Scientist: One residue gives this site its character: a phenylalanine on a target helix, with leucine and alanine as near neighbours. The target is a PD-(D/E)XK endonuclease domain-containing protein, and the binder is a nanobody.
Target sequence: MIYHDRGAASELFAASQFAGRGYQVYFPAMTQSKSDFIAEVDGVLKKVQVKTGCRFNPKYPHLLQIRLGGCGRTRYSKGYFDLLVIVKGTRMWVIPTDVVDITQCSMSFATENVSGRKLKVDLTQYEWRTQWPRL
Starting nanobody, our first baseline: QVQLQESGGGLVQPGGSLRLSCAASGSSSSFDLMGWYRQVPGKERELVATIASNGTAIFADSARGRFTISRGNAKNTVYLQMNNLKPEDTAVYYCWSFSLRRGFTFTWGQGTQVTVSS

Predicted complex (target, then binder):
Amino acid sequence: MIYHDRGAASELFAASQFAGRGYQVYFPAMTQSKSDFIAEVDGVLKKVQVKTGCRFNPKYPHLLQIRLGGCGRTRYSKGYFDLLVIVKGTRMWVIPTDVVDITQCSMSFATENVSGRKLKVDLTQYEWRTQWPRL
Amino acid sequence: QVQLQESGGGLVQPGGSLRLSCAASGSSSSFDLMGWYRQVPGKERELVATIASNGTAIFADSARGRFTISRGNAKNTVYLQMNNLKPEDTAVYYCWSFSLRRGFTFTWGQGTQVTVSS
Repeated sequence: MIYHDRGAASELFAASQFAGRGYQVYFPAMTQSKSDFIAEVDGVLKKVQVKTGCRFNPKYPHLLQIRLGGCGRTRYSKGYFDLLVIVKGTRMWVIPTDVVDITQCSMSFATENVSGRKLKVDLTQYEWRTQWPRL
Repeated sequence: QVQLQESGGGLVQPGGSLRLSCAASGSSSSFDLMGWYRQVPGKERELVATIASNGTAIFADSARGRFTISRGNAKNTVYLQMNNLKPEDTAVYYCWSFSLRRGFTFTWGQGTQVTVSS
């Protein structure tokens, strides 16, 4: 199994948070899989894609940006995965892909409620409190 | 069964340093993630840092720049180096591990007290 340094840690971290909540987690045998892992949530298998968020605009410290597929390559199609998981430090957001457009090359997200930022997807309702893993 | 044992806690002055160790015992173990939580009495538990099997680390904002996390040579030990400690770092620190190969097994230790006296 071969991981890129940054991506692999975020994938494992996200998987641990799902598993810690009691969801079954299934990893693909090949690194070319379309999703990073599958989680069984309330009896439904969800294809999960994990992205590491970047803060690179100091004027807007509450914004994260991610790259999706297809910046000069094939874009994701609708339904390519079911959950977009964003990791930044020890914070994590789990976003159903029916509320975001995953076919874009990149997306920006607001990590805090701020007035006047209606063009950004608001992550505050999708944040999972990362917590002590349970037995 | 894998058991985790923390050590290295203690009393330290503000600005000081401590190195926490977490050693796995019992069955031979490897981990996909290992890390540290802390809990201040009366407050919620907080993730501090994790390290993946490939050595990549993730830190809470409160720890970034002051703490480092590393693996021991035998891969059954993880260290948390805590520098420039502040009174708000006072907590019980718990080691935990996560392994995909053991049915998604979580293991945690009994904790070690860190006290930063002002």
What holds them together?

Colleague: That phenylalanine is Phe13. In the starting model, the binder's Leu33, Leu47, Thr50 and Ile58 pack on it, while its CDR3 lies further along the same helix, near Ala15, Ser16 and Ala19. Numbers simply count along each chain, not by an antibody scheme. Every structure here, and every gain, loss or tie, is a computed estimate, not a measurement.

Scientist: Start in CDR3. The binder's Phe106 packs on target Ser16, Ala19, Gly20 and Pro133. What does p.Phe106Ile do?

Colleague: It scores above the baseline, so Ile106 is carried forward. The contacts don't explain why: Ile106 keeps only Ala19, and though the binder's Phe104 gains Phe27, several contacts elsewhere disappear. Perhaps a smaller side chain simply suits the small residues here.

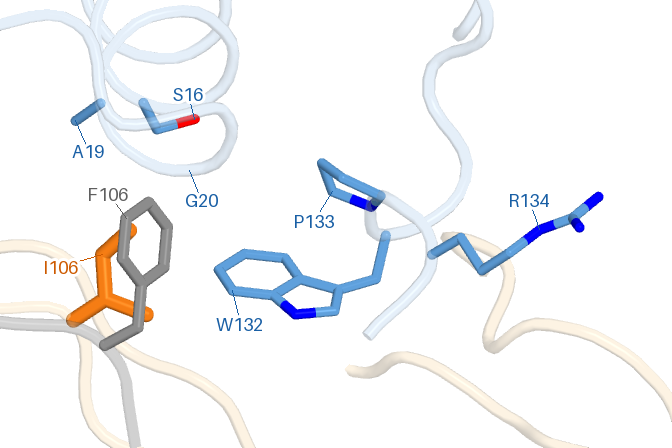
Close-up of p.Phe106Ile, with the old side chain in gray, the new one in orange and target residues including Ser16, Ala19 and Pro133 in blue. The close-ups each come from a single predicted structure, whose polar contacts are dashed; the text goes by what most predictions agree on, which may be fewer bonds.

Scientist: Next is p.Phe98Tyr, also in CDR3. Phe98 rests on the helix at Ala15 and Ser16.

Colleague: This substitution is predicted to destabilize the complex, and the baseline stays put. The model can't place Tyr98 reliably, so its new contacts can't be read. My inference is that the added hydroxyl brings polarity to a spot that favors a plain aromatic ring.

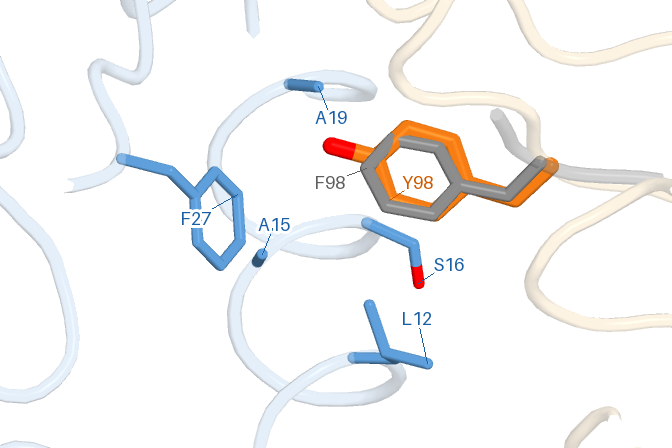
Close-up of p.Phe98Tyr with target residues Leu12, Ala15, Ser16, Ala19 and Phe27.

Scientist: Now a pair: p.Leu33Ile in CDR1, which faces Leu12 and Phe13, and p.Thr56Ile in CDR2, where the threonine side chain hydrogen-bonds to the backbone of Ala9.

Colleague: Together they score below the baseline, and neither is kept. Ile33 still packs on Leu12 and Phe13. Ile56 packs on Ala9 but can't make a side-chain hydrogen bond, which may be part of the cost. The step doesn't separate the two substitutions.

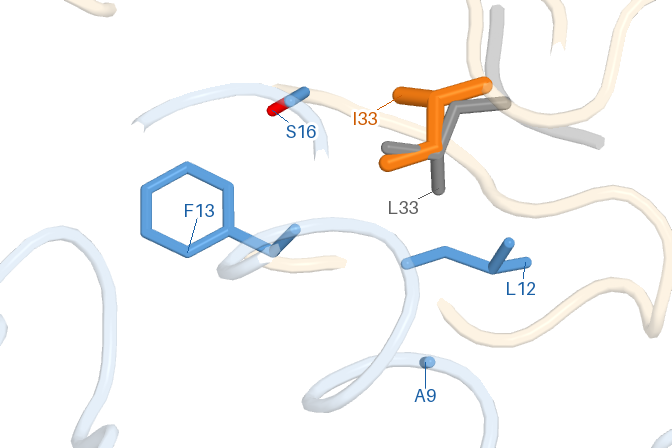
Close-up of p.Leu33Ile with target residues Ala9, Leu12, Phe13 and Ser16.

Scientist: What about p.Ile58Phe? This CDR2 residue touches Ala9, Phe13, Gly89 and Thr90.

Colleague: It is predicted to stabilize the complex by a large margin, and Phe58 joins Ile106 in the baseline. The new ring keeps Ala9, Phe13 and Gly89, gives up Thr90, and adds Ser10 and Val87. The binder's Thr50 now packs on Phe13 too. A larger, apolar side chain probably covers more of this surface.

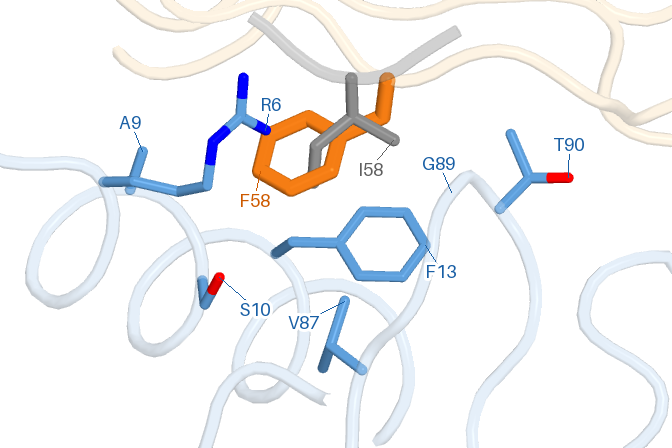
Close-up of p.Ile58Phe with target residues including Ala9, Ser10, Phe13, Val87 and Gly89.

Scientist: Asn54, in CDR2, packs on Tyr3, and its side chain hydrogen-bonds to the backbone of Tyr3 and Asp5. Does p.Asn54Gly matter?

Colleague: Hardly: the prediction is level with the baseline, which keeps Asn54. Gly54 has no lasting contact with the target, so the asparagine's contacts seem to add little to the predicted binding.

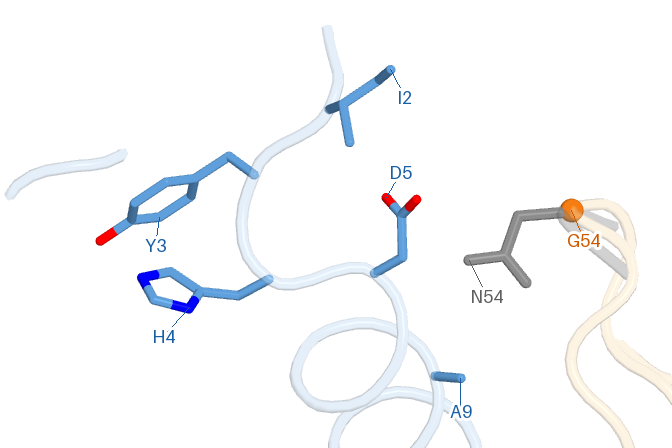
Close-up of p.Asn54Gly with target residues Ile2, Tyr3, His4, Asp5 and Ala9.

Scientist: Back to CDR1 for p.Leu33Asp. In this baseline, Leu33 packs on Leu12.

Colleague: The score falls far below the baseline, so Leu33 remains. No reliable placement emerges for Asp33. A negative charge facing the apolar Leu12 is the likely problem.

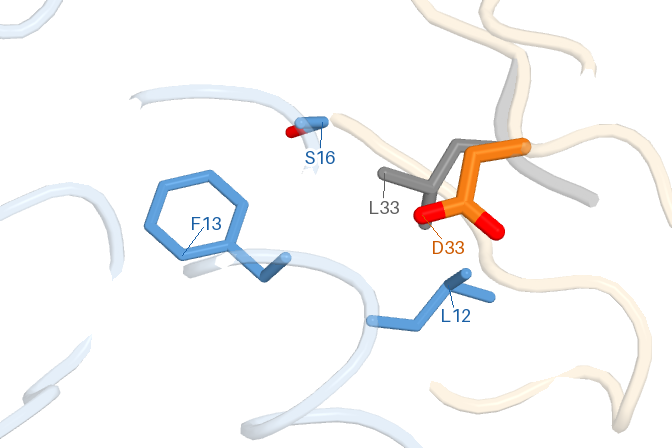
Close-up of p.Leu33Asp, laid onto the earlier design's pose, with target residues Leu12, Phe13 and Ser16.

Scientist: And p.Thr50Val, in CDR2, where threonine packs on Phe13?

Colleague: It's predicted to be neutral, and the baseline is unchanged. Val50 makes only light contact with Phe13. The two side chains are close in size, so the threonine hydroxyl appears dispensable.

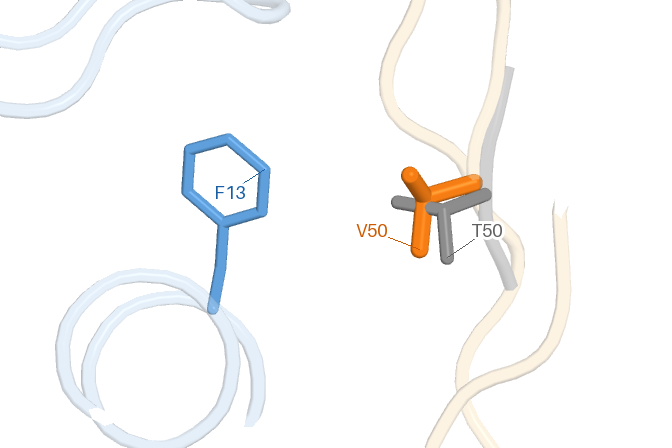
Close-up of p.Thr50Val with target residue Phe13.

Scientist: Another pair: p.Ser53Trp in CDR2, where serine grazes Tyr3, and p.Trp96Met in CDR3, where tryptophan packs on Ser16.

Colleague: The pair is predicted to destabilize the complex, and both residues revert. Trp53 does pack on Tyr3, but Met96 has no steady contact with the target. Losing the aromatic contact at Ser16 may outweigh the gain at Tyr3, though nothing here tests either substitution alone.

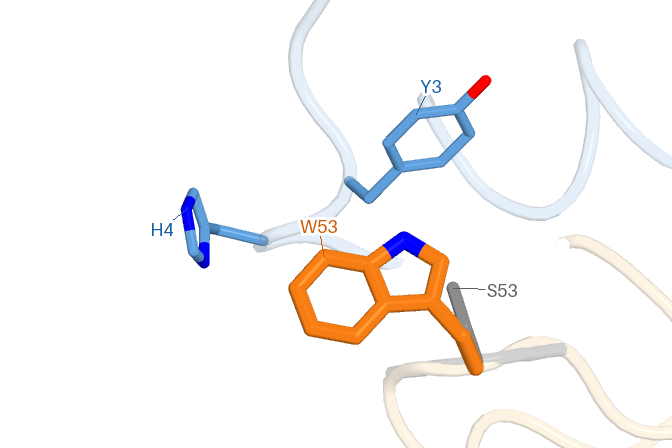
Close-up of p.Ser53Trp with target residues Tyr3 and His4.

Scientist: Here p.Phe98Tyr returns, joined by p.Asp32Gly in CDR1. Asp32 packs on Leu12, and Phe98 now reaches Leu12, Ala15, Ser16 and Ala19.

Colleague: This combination scores far below the baseline and is dropped. Neither new residue has a dependable position in the model. Tyr98 alone was also unfavorable, but on an earlier baseline, so the share due to Gly32, which has no side chain to cover Leu12, stays open.

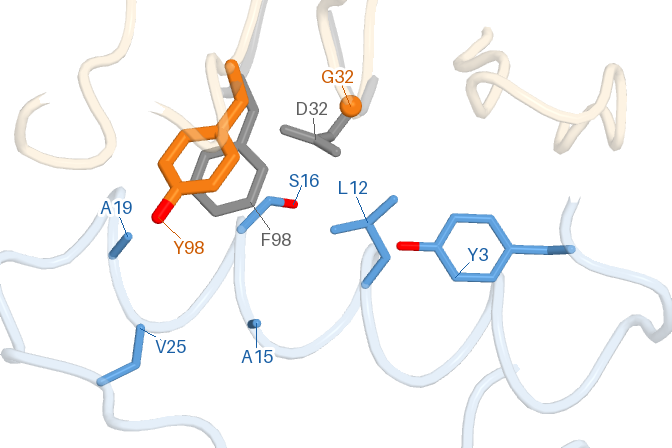
Close-up of p.Phe98Tyr and p.Asp32Gly, laid onto the earlier design's pose, with target residues including Leu12, Ala15, Ser16 and Ala19.

Scientist: Then try p.Phe98Val, apolar but smaller.

Colleague: That, too, lands below the baseline, and Phe98 stays. Val98 only brushes Ser16, losing Leu12, Ala15 and Ala19, and the binder's Trp96 lets go of Ser16. Valine is probably too small to span this stretch of helix.

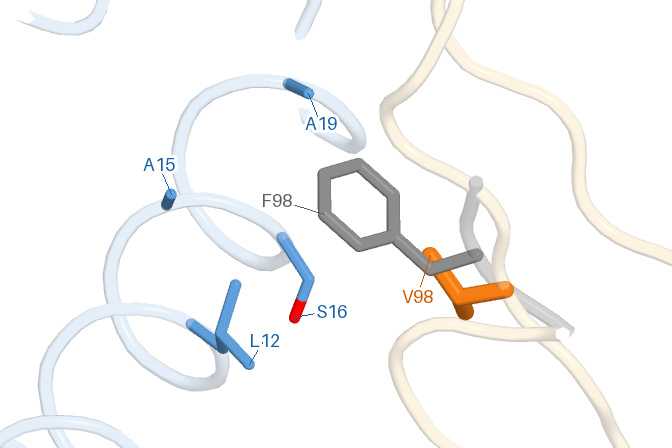
Close-up of p.Phe98Val with target residues Leu12, Ala15, Ser16 and Ala19.

Scientist: At position 54, p.Asn54Arg puts a positive charge near Asp5.

Colleague: The complex is predicted to be less stable, so Asn54 is retained. Arg54 does form a salt bridge with Asp5 and packs on Ile2, but the asparagine's hydrogen bonds go. Since glycine also lacks those bonds and came out level, their loss alone doesn't explain the drop. The arginine's bulk or charge may carry a cost of its own.

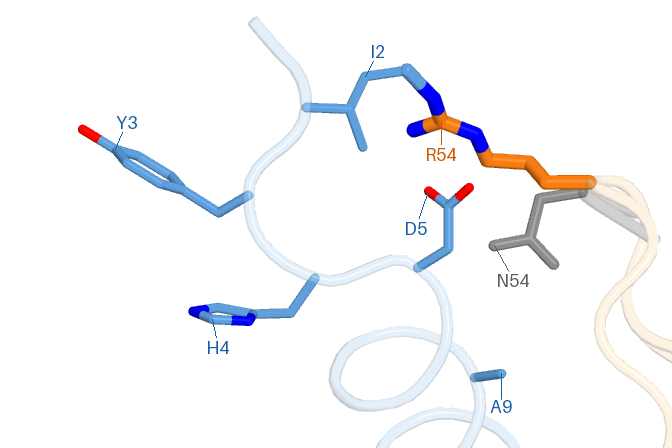
Close-up of p.Asn54Arg with target residues Ile2, Tyr3, His4, Asp5 and Ala9.

Scientist: Two aromatics change at once: p.Phe58Leu in CDR2 and p.Phe98His in CDR3. The first covers Ala9, Ser10, Phe13, Val87 and Gly89; the second lies along Leu12 to Ala19.

Colleague: The drop is large, and the baseline holds. Neither Leu58 nor His98 can be placed with confidence. Leucine is smaller than phenylalanine and histidine is more polar, so each could hurt, but their effects can't be divided.

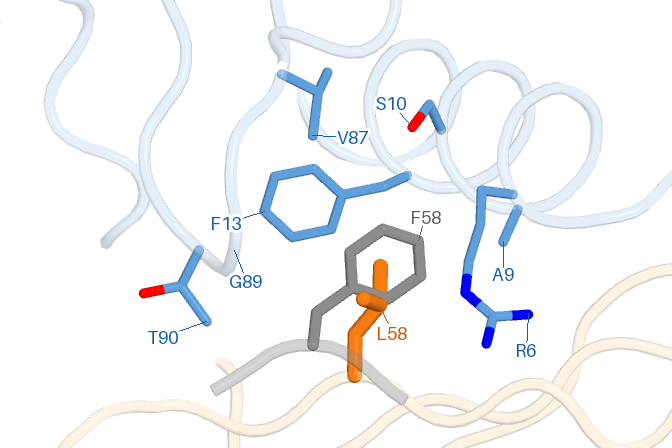
Close-up of p.Phe58Leu with target residues including Ala9, Ser10, Phe13, Val87 and Gly89.

Scientist: What if p.Asp32Asn and p.Asn54Asp are made together? One removes a negative charge beside Leu12, and the other adds one near Asp5.

Colleague: No real change is predicted, and the baseline keeps its original residues. Asn32 still packs on Leu12, while Asp54 holds no steady contact. The charge on Asp32 may not be essential, although two opposing effects could cancel.

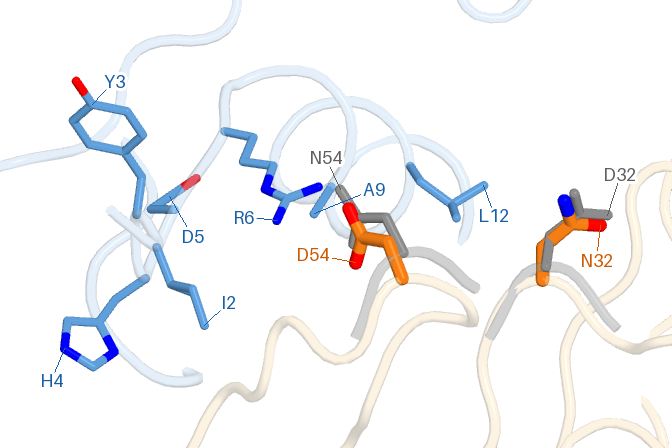
Close-up of p.Asn54Asp and p.Asp32Asn with target residues including Tyr3, Asp5, Ala9 and Leu12.

Scientist: Ala57, in CDR2, makes only slight contact with Arg6. Is there room for p.Ala57His?

Colleague: Apparently not: it scores far below the baseline and is rejected. His57 finds no stable partner, and the neighbours suffer. Thr50 loses Phe13, Asn54 loses Tyr3 and Phe58 loses Ser10. The larger side chain probably disturbs the loop around it.

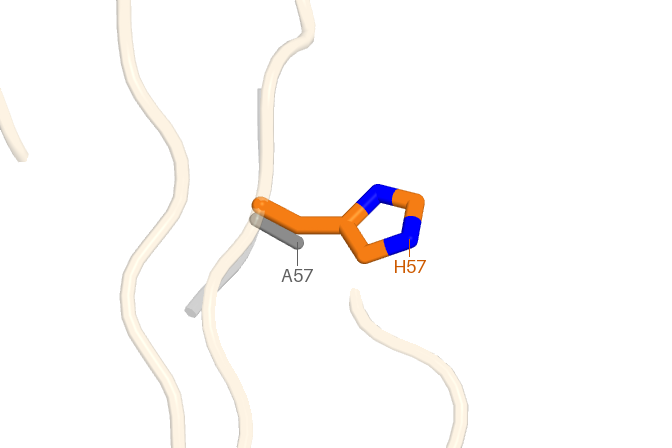
Close-up of p.Ala57His, with no target residue near enough to be drawn.

Scientist: Consider p.Phe59Tyr. The backbone of this CDR2 residue hydrogen-bonds with the backbone of Thr90.

Colleague: The outcome matches the baseline, and Phe59 is kept. Tyr59 preserves the bond to Thr90, as one might expect when the backbone makes it and only the side chain changes. Asn54 loses its packing on Tyr3, with no visible penalty.

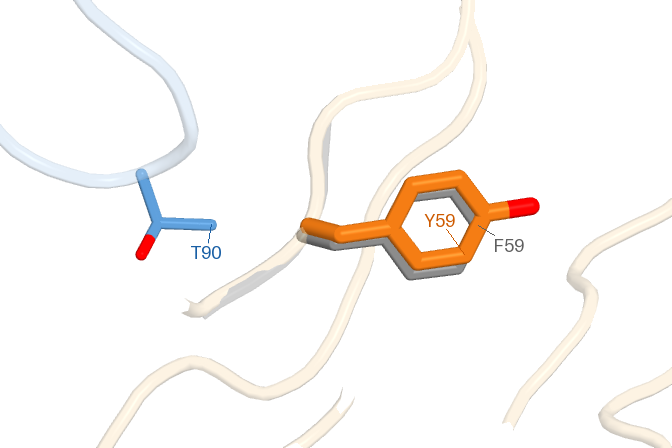
Close-up of p.Phe59Tyr with target residue Thr90.

Scientist: Ala52, in CDR2, lightly touches Ala9 and Leu12. What does p.Ala52Pro do?

Colleague: It is predicted to destabilize the complex severely, so Ala52 stays. Pro52 packs on Ala9, yet Thr56 loses that same residue and Phe59 loses its backbone bond to Thr90. Proline's rigid backbone may be shifting the rest of CDR2.

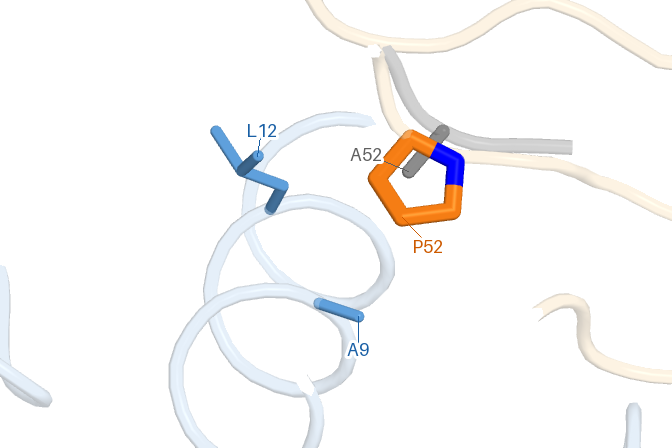
Close-up of p.Ala52Pro with target residues Ala9 and Leu12.

Scientist: Could p.Thr50Tyr get more out of Phe13?

Colleague: It scores below the baseline, and Thr50 remains. Tyr50 looks busy: it packs on Phe13 and Thr90, and its side chain hydrogen-bonds to the backbone of Gly89. But Phe58 loses Phe13 and Ser10. The bulky newcomer probably crowds that ring.

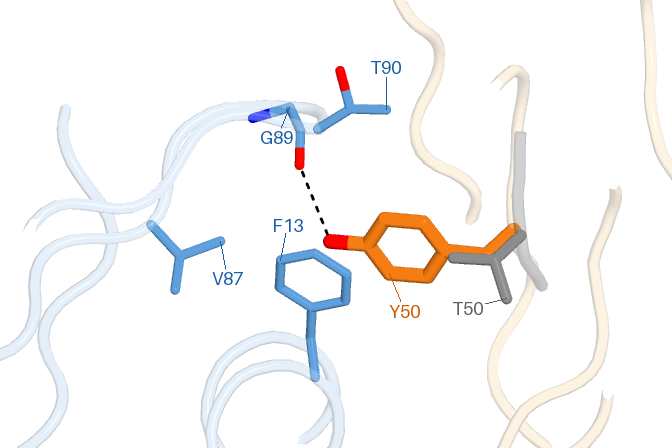
Close-up of p.Thr50Tyr with target residues Phe13, Val87, Gly89 and Thr90.

Scientist: Next, p.Leu33Met in CDR1 comes with p.Gly103Arg in CDR3. Leu33 packs on Leu12, and Gly103 has no steady contact.

Colleague: This pair is predicted to stabilize the complex, and both substitutions enter the baseline. Met33 holds Leu12 and adds Phe13, perhaps because its side chain is long and apolar. Arg103 still makes no steady contact, so any contribution from it is unexplained, and the step can't split the credit. Elsewhere, the backbone of Asn54 gains a hydrogen bond to His4.

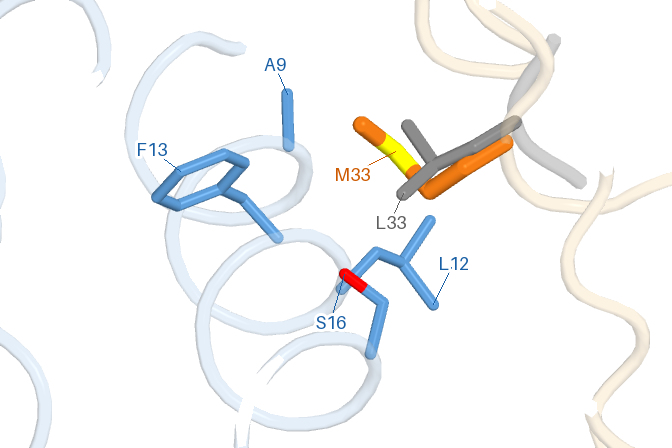
Close-up of p.Leu33Met with target residues Ala9, Leu12, Phe13 and Ser16.

Scientist: So which design is best overall?

Colleague: This latest baseline, carrying Met33, Phe58, Arg103 and Ile106. It is predicted to bind far better than the starting nanobody.
Best design: QVQLQESGGGLVQPGGSLRLSCAASGSSSSFDMMGWYRQVPGKERELVATIASNGTAFFADSARGRFTISRGNAKNTVYLQMNNLKPEDTAVYYCWSFSLRRRFTITWGQGTQVTVSS

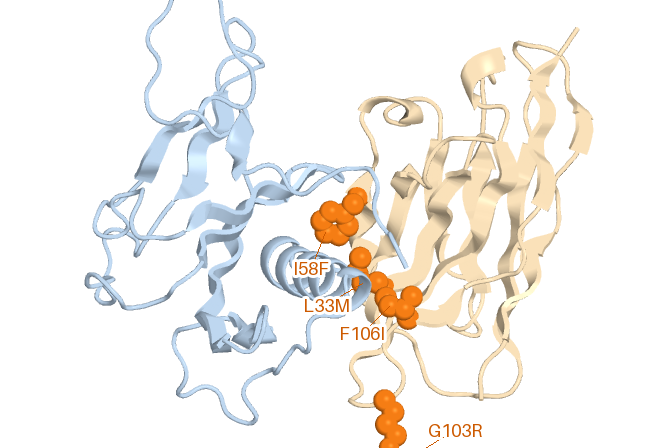
The whole final complex, with the target in pale blue, the binder in pale orange and the side chains that differ from the start as orange spheres.

Scientist: What does this target want from a binder?

Colleague: The predictions favor apolar cover over the helix around Phe13, with bulk only where it fits. Position 58 carries much of that: phenylalanine clearly beats isoleucine there. Position 98 also favors phenylalanine; valine and tyrosine each fare worse alone, and histidine fails in a pair. Position 33 needs an apolar side chain, never aspartate, and methionine looks promising, though it arrived alongside Arg103.

Around these, keep residues compact. Threonine or valine serves at 50, where tyrosine does not. Alanine is favored at 52 over proline and at 57 over histidine. At 106, isoleucine is preferred to phenylalanine, for reasons the contacts leave unclear.

Position 54 is forgiving of glycine, but arginine costs something despite its salt bridge. Position 59 accepts tyrosine as readily as phenylalanine. The wider caution is that an extra contact isn't automatically a gain: Tyr50, Arg54 and Pro52 all made new ones and still scored lower.